# Varying a nanobody against a nitroreductase

A glutamate on a strand stands out in this site on a nitroreductase from the Terrabacteria group: the starting nanobody engages both its charged side chain and its backbone.

Target sequence: MQEEVQHLAGEDFCYLTTTGRRSGKAHTIEIWFALNDTTLYLLSGGRDRADWVKNIHQQPAVQVRLGPTTYMGRARILARGTEDELARQIVFAKYAARSTDDLTEWSRASLAVAIDLLNEVK

Starting nanobody: EVQLVESGGGVVQPGGSLRLSCAASGFTLSNNQMYWYRQAAGIERELIASISRRGYPYYVDSVKGRFTISRDNSENTMYLQMNSLRAEDTGLYYCAKRFDGPPEIDLNDESAFYWGQGTLVTVSS

Backbone model:
Amino acid sequence: MQEEVQHLAGEDFCYLTTTGRRSGKAHTIEIWFALNDTTLYLLSGGRDRADWVKNIHQQPAVQVRLGPTTYMGRARILARGTEDELARQIVFAKYAARSTDDLTEWSRASLAVAIDLLNEVK
Amino acid sequence: EVQLVESGGGVVQPGGSLRLSCAASGFTLSNNQMYWYRQAAGIERELIASISRRGYPYYVDSVKGRFTISRDNSENTMYLQMNSLRAEDTGLYYCAKRFDGPPEIDLNDESAFYWGQGTLVTVSS
Repeated sequence: MQEEVQHLAGEDFCYLTTTGRRSGKAHTIEIWFALNDTTLYLLSGGRDRADWVKNIHQQPAVQVRLGPTTYMGRARILARGTEDELARQIVFAKYAARSTDDLTEWSRASLAVAIDLLNEVK
Repeated sequence: EVQLVESGGGVVQPGGSLRLSCAASGFTLSNNQMYWYRQAAGIERELIASISRRGYPYYVDSVKGRFTISRDNSENTMYLQMNSLRAEDTGLYYCAKRFDGPPEIDLNDESAFYWGQGTLVTVSS
């Protein structure tokens, strides 16, 4: 898993599937990510207002597609601390070189989420 | 500025094949995640395939093994090869590009994408 996942660290997007907290239906979003070891870090500009953030608060078991591969994962909404700062730093570093926008305020103001990748689904 | 033009649709019998094209202008297709959607009558658009900037394809289960997404970077064009067509594949086919910026995009939210005008595929005997 580790070497296969590391090959995918350069992808622009991951596809996060959460369980709708009211409907029970799957909801898939396209979102930026940065990889550290086998943990994905995501930033939410919508923070606690974003539906996917509300969904993982209720059900932290998720699926994540990276390139051709789908993984089971477990989401963790990060509190202030070292891992929260790391998440902001590595997402910013990855996308600052790829964007013409100033991402400084977005990276500071967003809510950080970690996804611990588990097993491949297929 | 961003324009997407689909072509290659038509009438085909079940089991037949079609190749759709998406000609892009106003941006470099190979620098972007690109998508194919389809819309049957009375139904919302549904994602059927995508290709990442690095060339990784994705297919929904209903088309996996029958459809192949590809691109020609020199022509700034994306393709969808559709084989073993079924009546259920009838619909309007769109290529799409997402808006720029940090995405937090529900793939079913049509307002997050640039769209072409679509090309009609009819599968009937």

All structures and outcomes here are model predictions, not experimental measurements. Each variant is compared with the parent sequence, meaning the best design so far, and only improvements are carried forward. Numbering runs sequentially along each chain and follows no antibody scheme.

## R98W

Q: A colleague thinks R98W, in CDR3, weakens predicted binding. Is that so?

A: Yes, it does. The binder's Arg98 lies against target Phe13 and forms a salt bridge with target Glu30. Tryptophan is bulky and cannot supply that charge, but the variant has no reliable pose to confirm the cause.

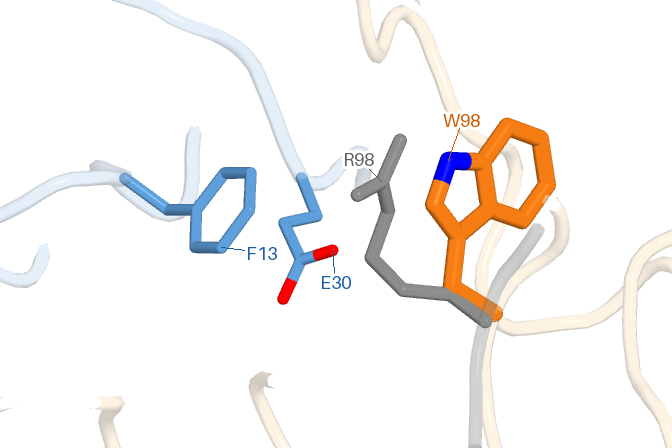
R98W near target Phe13 and Glu30, with the old side chain gray, the new one orange and target residues blue. In every panel, a dashed line is a polar contact in that particular model; only those that persist from model to model count as bonds in the text.

## G101I and P103N

Q: Would you expect G101I with P103N, both in CDR3, to loosen the binder's hold?

A: No, the predicted hold is about the same. Ile101 adds contact with target Phe13 and Trp32, and Asn103 pairs its backbone with that of Trp32. Losses may offset this, as binder Pro102 leaves target Trp32 and Trp106.

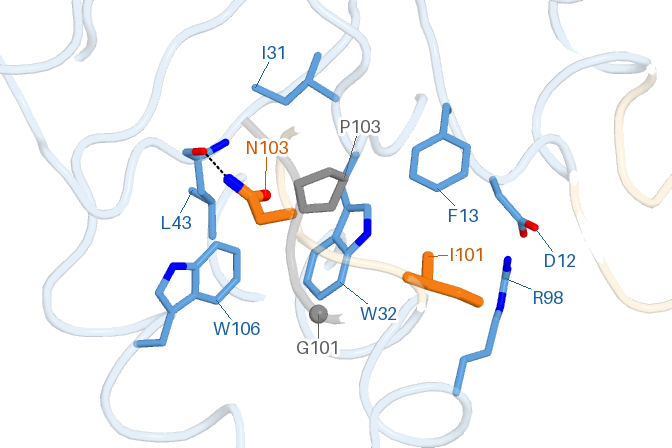
G101I and P103N amid target residues including Phe13, Trp32 and Trp106.

## R98H

Q: I need a binder at least as good as the parent sequence. Does R98H clear that bar?

A: Yes, it is predicted to match it. Histidine stays against target Phe13 and replaces the salt bridge to Glu30 with a hydrogen bond, suggesting that a full charge is optional.

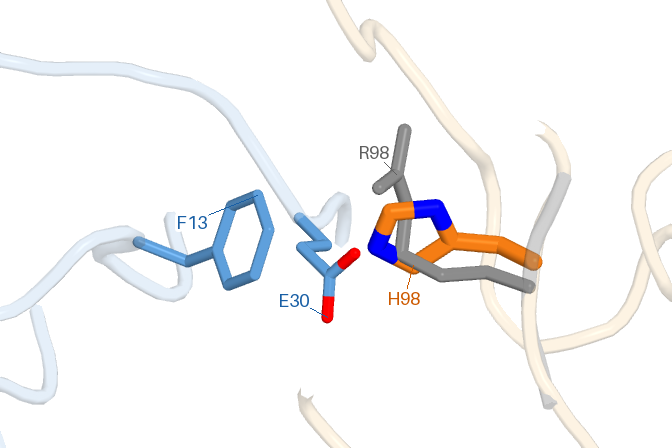
R98H beside target Phe13 and Glu30.

## R54K

Q: Is R54K, in CDR2, worse at binding the target?

A: No, it is computed to be equivalent. Arg54 forms a salt bridge with target Glu11 and a hydrogen bond to the His7 backbone, whereas lysine only grazes Gly10 and Glu11. Those bonds appear dispensable.

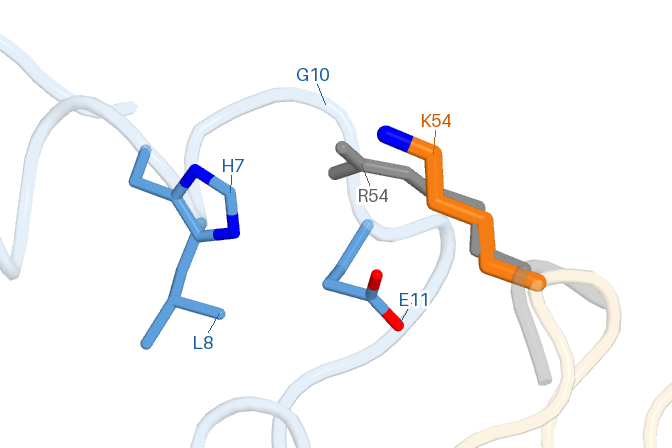
R54K with target His7, Leu8, Gly10 and Glu11.

## R98Y

Q: Would R98Y be worth keeping?

A: No, predicted binding declines sharply. No trustworthy pose emerges. As with tryptophan, a large ring may fit poorly where arginine meets target Phe13 and Glu30, although the smaller histidine is tolerated.

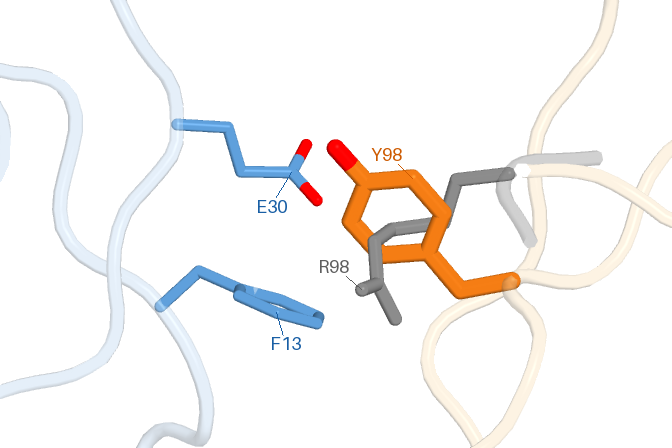
R98Y near target Phe13 and Glu30.

## Y35V and Y58A

Q: Which way does binding move with Y35V and Y58A?

A: Downward, in the prediction. Tyr35 in CDR1 hydrogen-bonds to target Glu30, and Tyr58 in CDR2 rests on target Arg65. The shorter replacements probably reach neither partner, but the pose is uncertain and the two effects cannot be separated.

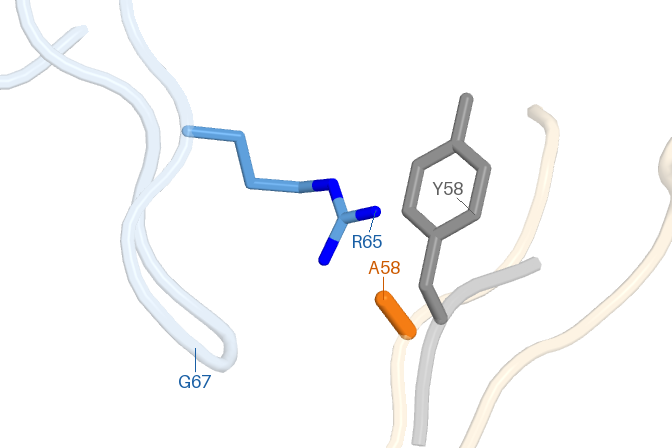
Y58A near target Arg65 and Gly67.

## R54F

Q: My colleague suspects R54F binds more poorly than the parent sequence. Do you agree?

A: No, modelled binding is comparable. Phenylalanine covers target Gly10 and Glu11 without arginine's polar bonds, another sign that this position needs no charge.

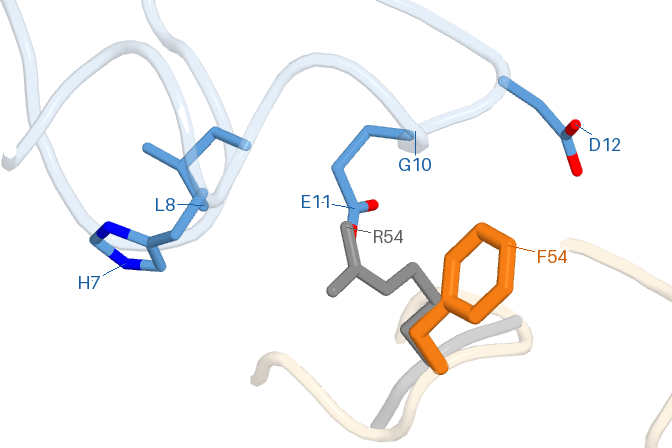
R54F with target His7, Leu8, Gly10, Glu11 and Asp12.

## Y58R

Q: Should Y58R loosen the binder's grip?

A: Yes, the predicted grip loosens. Like tyrosine, the new arginine lies against target Arg65, but it brings positive charges together. Repulsion is the likely cost.

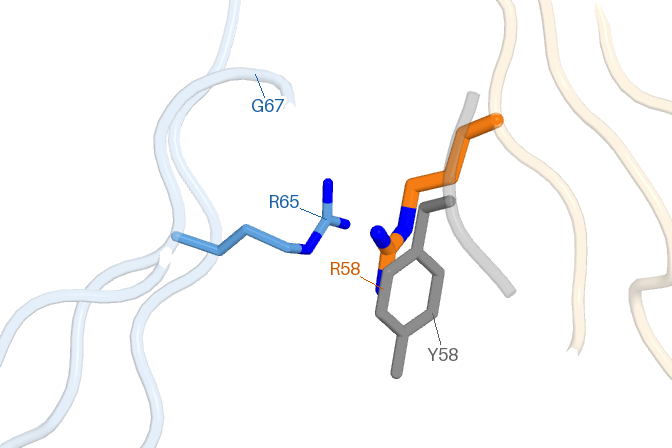
Y58R beside target Arg65 and Gly67.

## R98K

Q: Does R98K at least match the parent sequence?

A: No, it is predicted to fall short. Lysine still touches target Phe13 and Glu30 but makes no salt bridge. Given the histidine result, an actual bond to Glu30 seems to matter more than nearby charge.

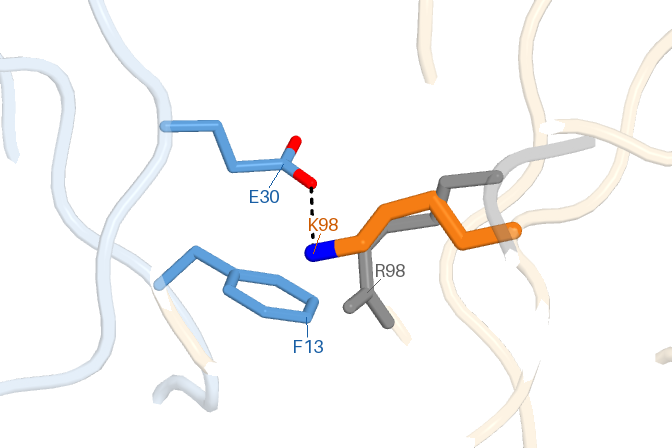
R98K beside target Phe13 and Glu30.

## L107N

Q: Is L107N, in CDR3, a worse binder than the parent sequence?

A: No, it is predicted to be better. Leucine touches target Tyr15 and pairs backbones with Thr28. Asparagine instead settles against target Ile29 and Glu30 and hydrogen-bonds to the Glu30 backbone, while binder Gln33 gains a bond to that same residue. This may outweigh the bonds binder Glu104 loses to target Ser44 and Trp52. L107N joins the parent sequence.

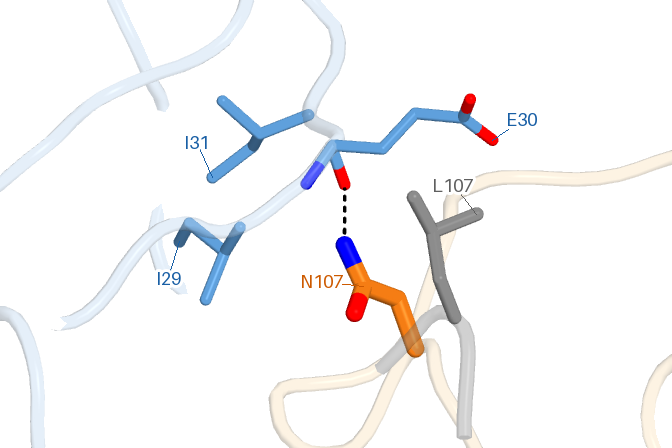
L107N with target Ile29, Glu30 and Ile31, the old binder laid onto the new pose.

## Y56R

Q: Is Y56R, in CDR2, worth adopting?

A: No, computed binding declines. Tyr56 rests on target Leu8, Glu11 and Pro68. Arginine gains a salt bridge to Glu11 but leaves Leu8, and binder Ser52 and Arg54 lose hydrogen bonds. The charge pair apparently cannot repay that disruption.

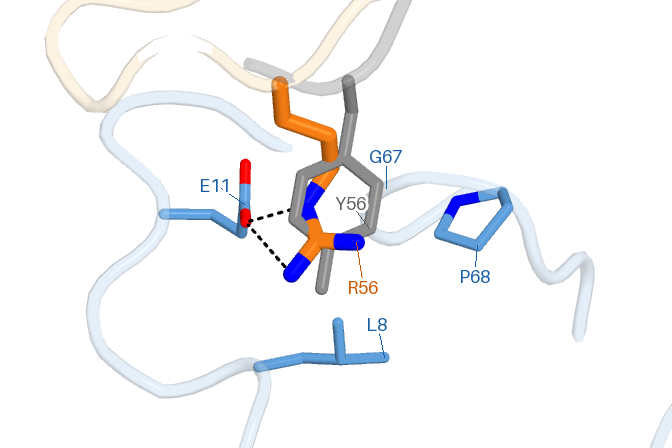
Y56R among target Leu8, Glu11, Gly67 and Pro68.

## R54K and N107S

Q: In which direction do R54K and N107S shift binding?

A: Downward: predicted binding deteriorates. Lys54 keeps only target Gly10, and Ser107 gives up target Ile29 and Glu30, merely brushing Thr28. R54K alone is neutral in the earlier parent sequence, which points toward the serine without isolating it.

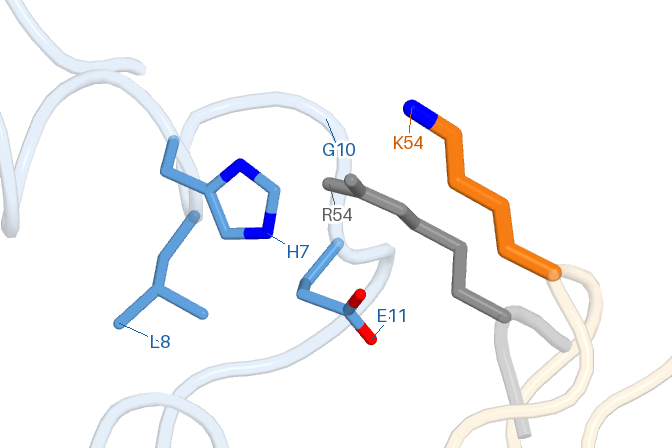
R54K near target His7, Leu8, Gly10 and Glu11.

## R98K and P102E

Q: A colleague expects R98K with P102E to bind more poorly. Does that hold up?

A: Yes, predicted binding is far poorer. Lys98 forms a salt bridge with target Glu30 here but leaves Phe13. Glu102 trades proline's contacts with target Trp32, Leu103 and Trp106 for a backbone hydrogen bond to Trp32. A charge may sit badly by that hydrophobic patch, though R98K also hurts on its own.

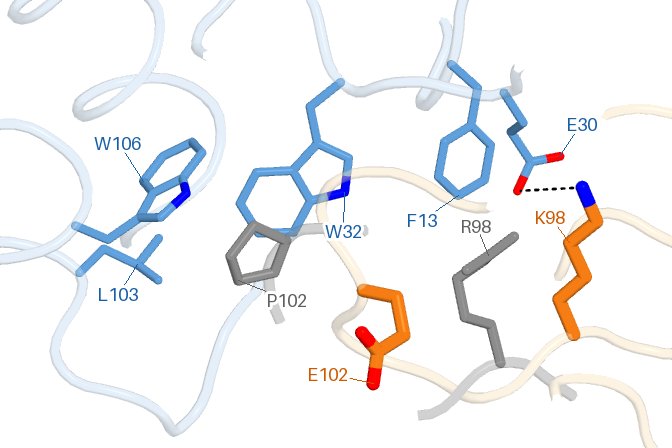
R98K and P102E with target Phe13, Glu30, Trp32, Leu103 and Trp106.

## N107L and A112D

Q: Would N107L with A112D loosen the hold?

A: No, the modelled hold barely changes. Leucine returns to target Tyr15 and Thr28 in place of asparagine's contacts with Ile29 and Glu30. Binder position 112, in CDR3, makes no lasting contact either way. The contacts do not explain why undoing L107N costs nothing here, and the parent sequence keeps Asn107.

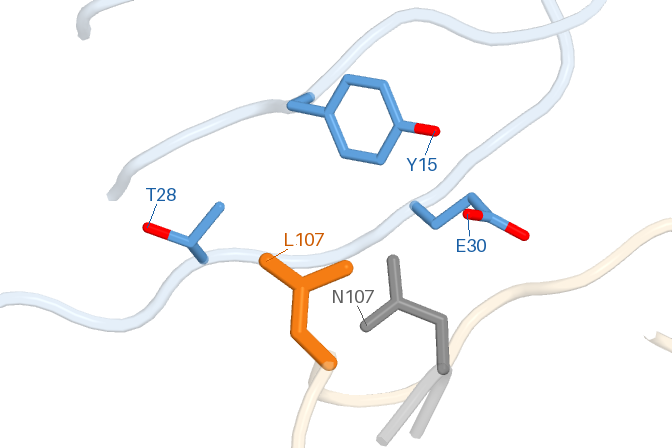
N107L with target Tyr15, Thr28 and Glu30, the old binder laid onto the new pose.

## P102L

Q: Does P102L meet the standard of the parent sequence?

A: Yes, and it is predicted to surpass it. Leu102 swaps proline's hydrophobic contacts for a backbone hydrogen bond to target Trp32, while binder Pro103 pairs backbones with Trp32 and reaches target Trp106. Replacing proline frees a backbone NH, but the variant containing Glu102 gains the same bonds, so they alone do not ensure improvement. P102L is carried forward.

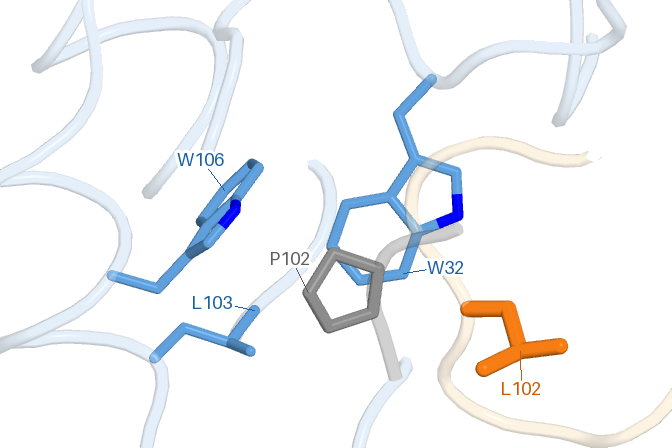
P102L beside target Trp32, Leu103 and Trp106.

## D106N and N107L

Q: Is binding worse with D106N and N107L, both in CDR3?

A: No, it is predicted to be better. In this parent sequence Asn107 only skims target Tyr15 and Glu30, and leucine sits against both. Binder position 106 hardly meets target His27 before or after, though losing its charge could matter. Neither mutation can take sole credit, and both are kept.

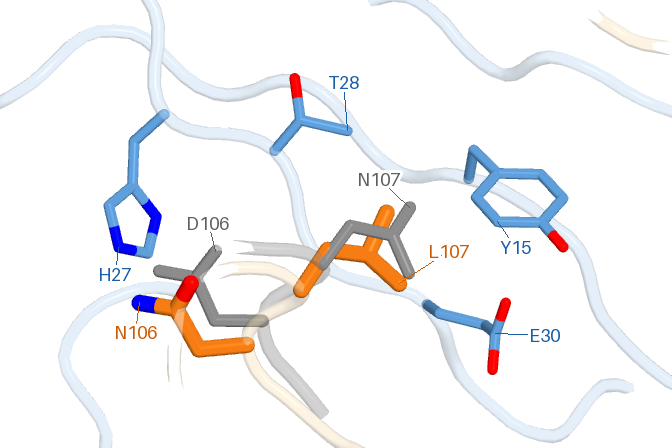
D106N and N107L with target Tyr15, His27, Thr28 and Glu30.

## S52R

Q: Would S52R, in CDR2, earn its place?

A: No, predicted binding drops steeply. Serine's hydrogen bond to target Glu11 becomes a salt bridge, but binder Arg53 and Arg54 lose their bonds to the target backbone at Gly10 and His7. A third consecutive arginine probably crowds the loop.

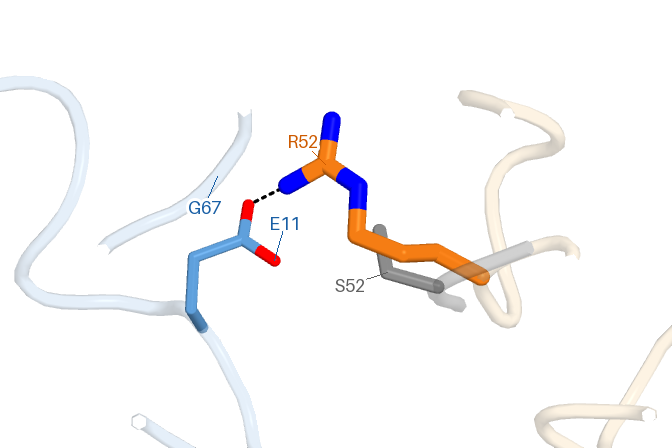
S52R near target Glu11 and Gly67.

## Y56N and L107Y

Q: Which way do Y56N and L107Y take binding?

A: Far downward, by prediction. Asn56 hydrogen-bonds to target Glu11 but loses tyrosine's bond to His7 and its coverage of Leu8, Gly67 and Pro68. Tyr107 keeps target Tyr15 and bonds to Arg65 but leaves Glu30. Lost packing at either position could be responsible.

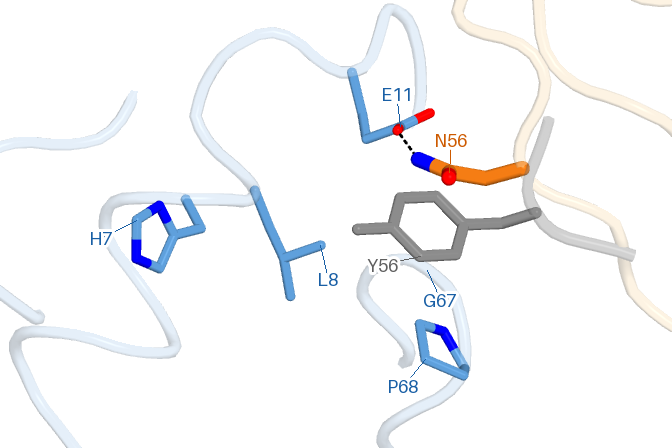
Y56N among target His7, Leu8, Glu11, Gly67 and Pro68.

## P102L and D106N together

The best design differs from the start by P102L and D106N, with position 107 back at leucine. It is predicted to bind far better than the starting nanobody, through a confidently modelled interface.

Final nanobody: EVQLVESGGGVVQPGGSLRLSCAASGFTLSNNQMYWYRQAAGIERELIASISRRGYPYYVDSVKGRFTISRDNSENTMYLQMNSLRAEDTGLYYCAKRFDGLPEINLNDESAFYWGQGTLVTVSS

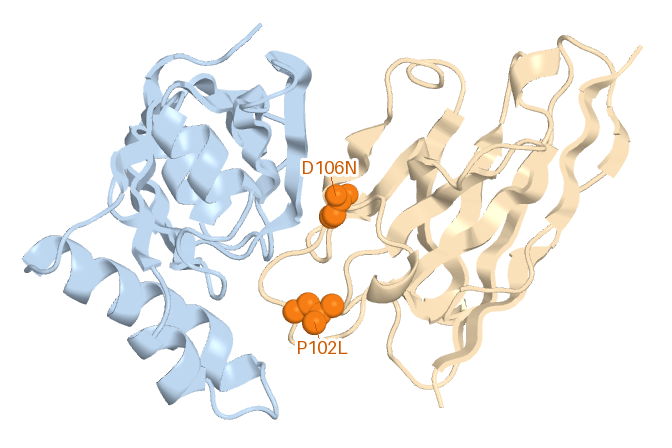
The whole final complex, with the target pale blue, the binder pale orange and the side chains changed by P102L and D106N as orange spheres.

## What this target wants

The predictions favor a binder that surrounds target Glu30, with hydrogen bonds from Gln33 and Tyr35, backbone pairing from Ile105, and arginine or histidine at position 98. They also favor a CDR3 backbone bonded to target Trp32, as with Leu102 and Pro103. The preference at binder position 107 seems to depend on context: asparagine helps in the starting loop, while the best design sets leucine against target Tyr15 and Glu30, next to its own Asn106.

In CDR2, the predictions favor a small, polar Ser52 facing target Glu11, aromatic Tyr56 over target Leu8 and Pro68, and Tyr58 against target Arg65. Binder position 54 accepts arginine, lysine or phenylalanine.

They argue against lysine or large aromatics at binder position 98, and against arginine at 52, 56 or 58. Around target Glu11, a new salt bridge appears to be a poor trade for the contacts it displaces.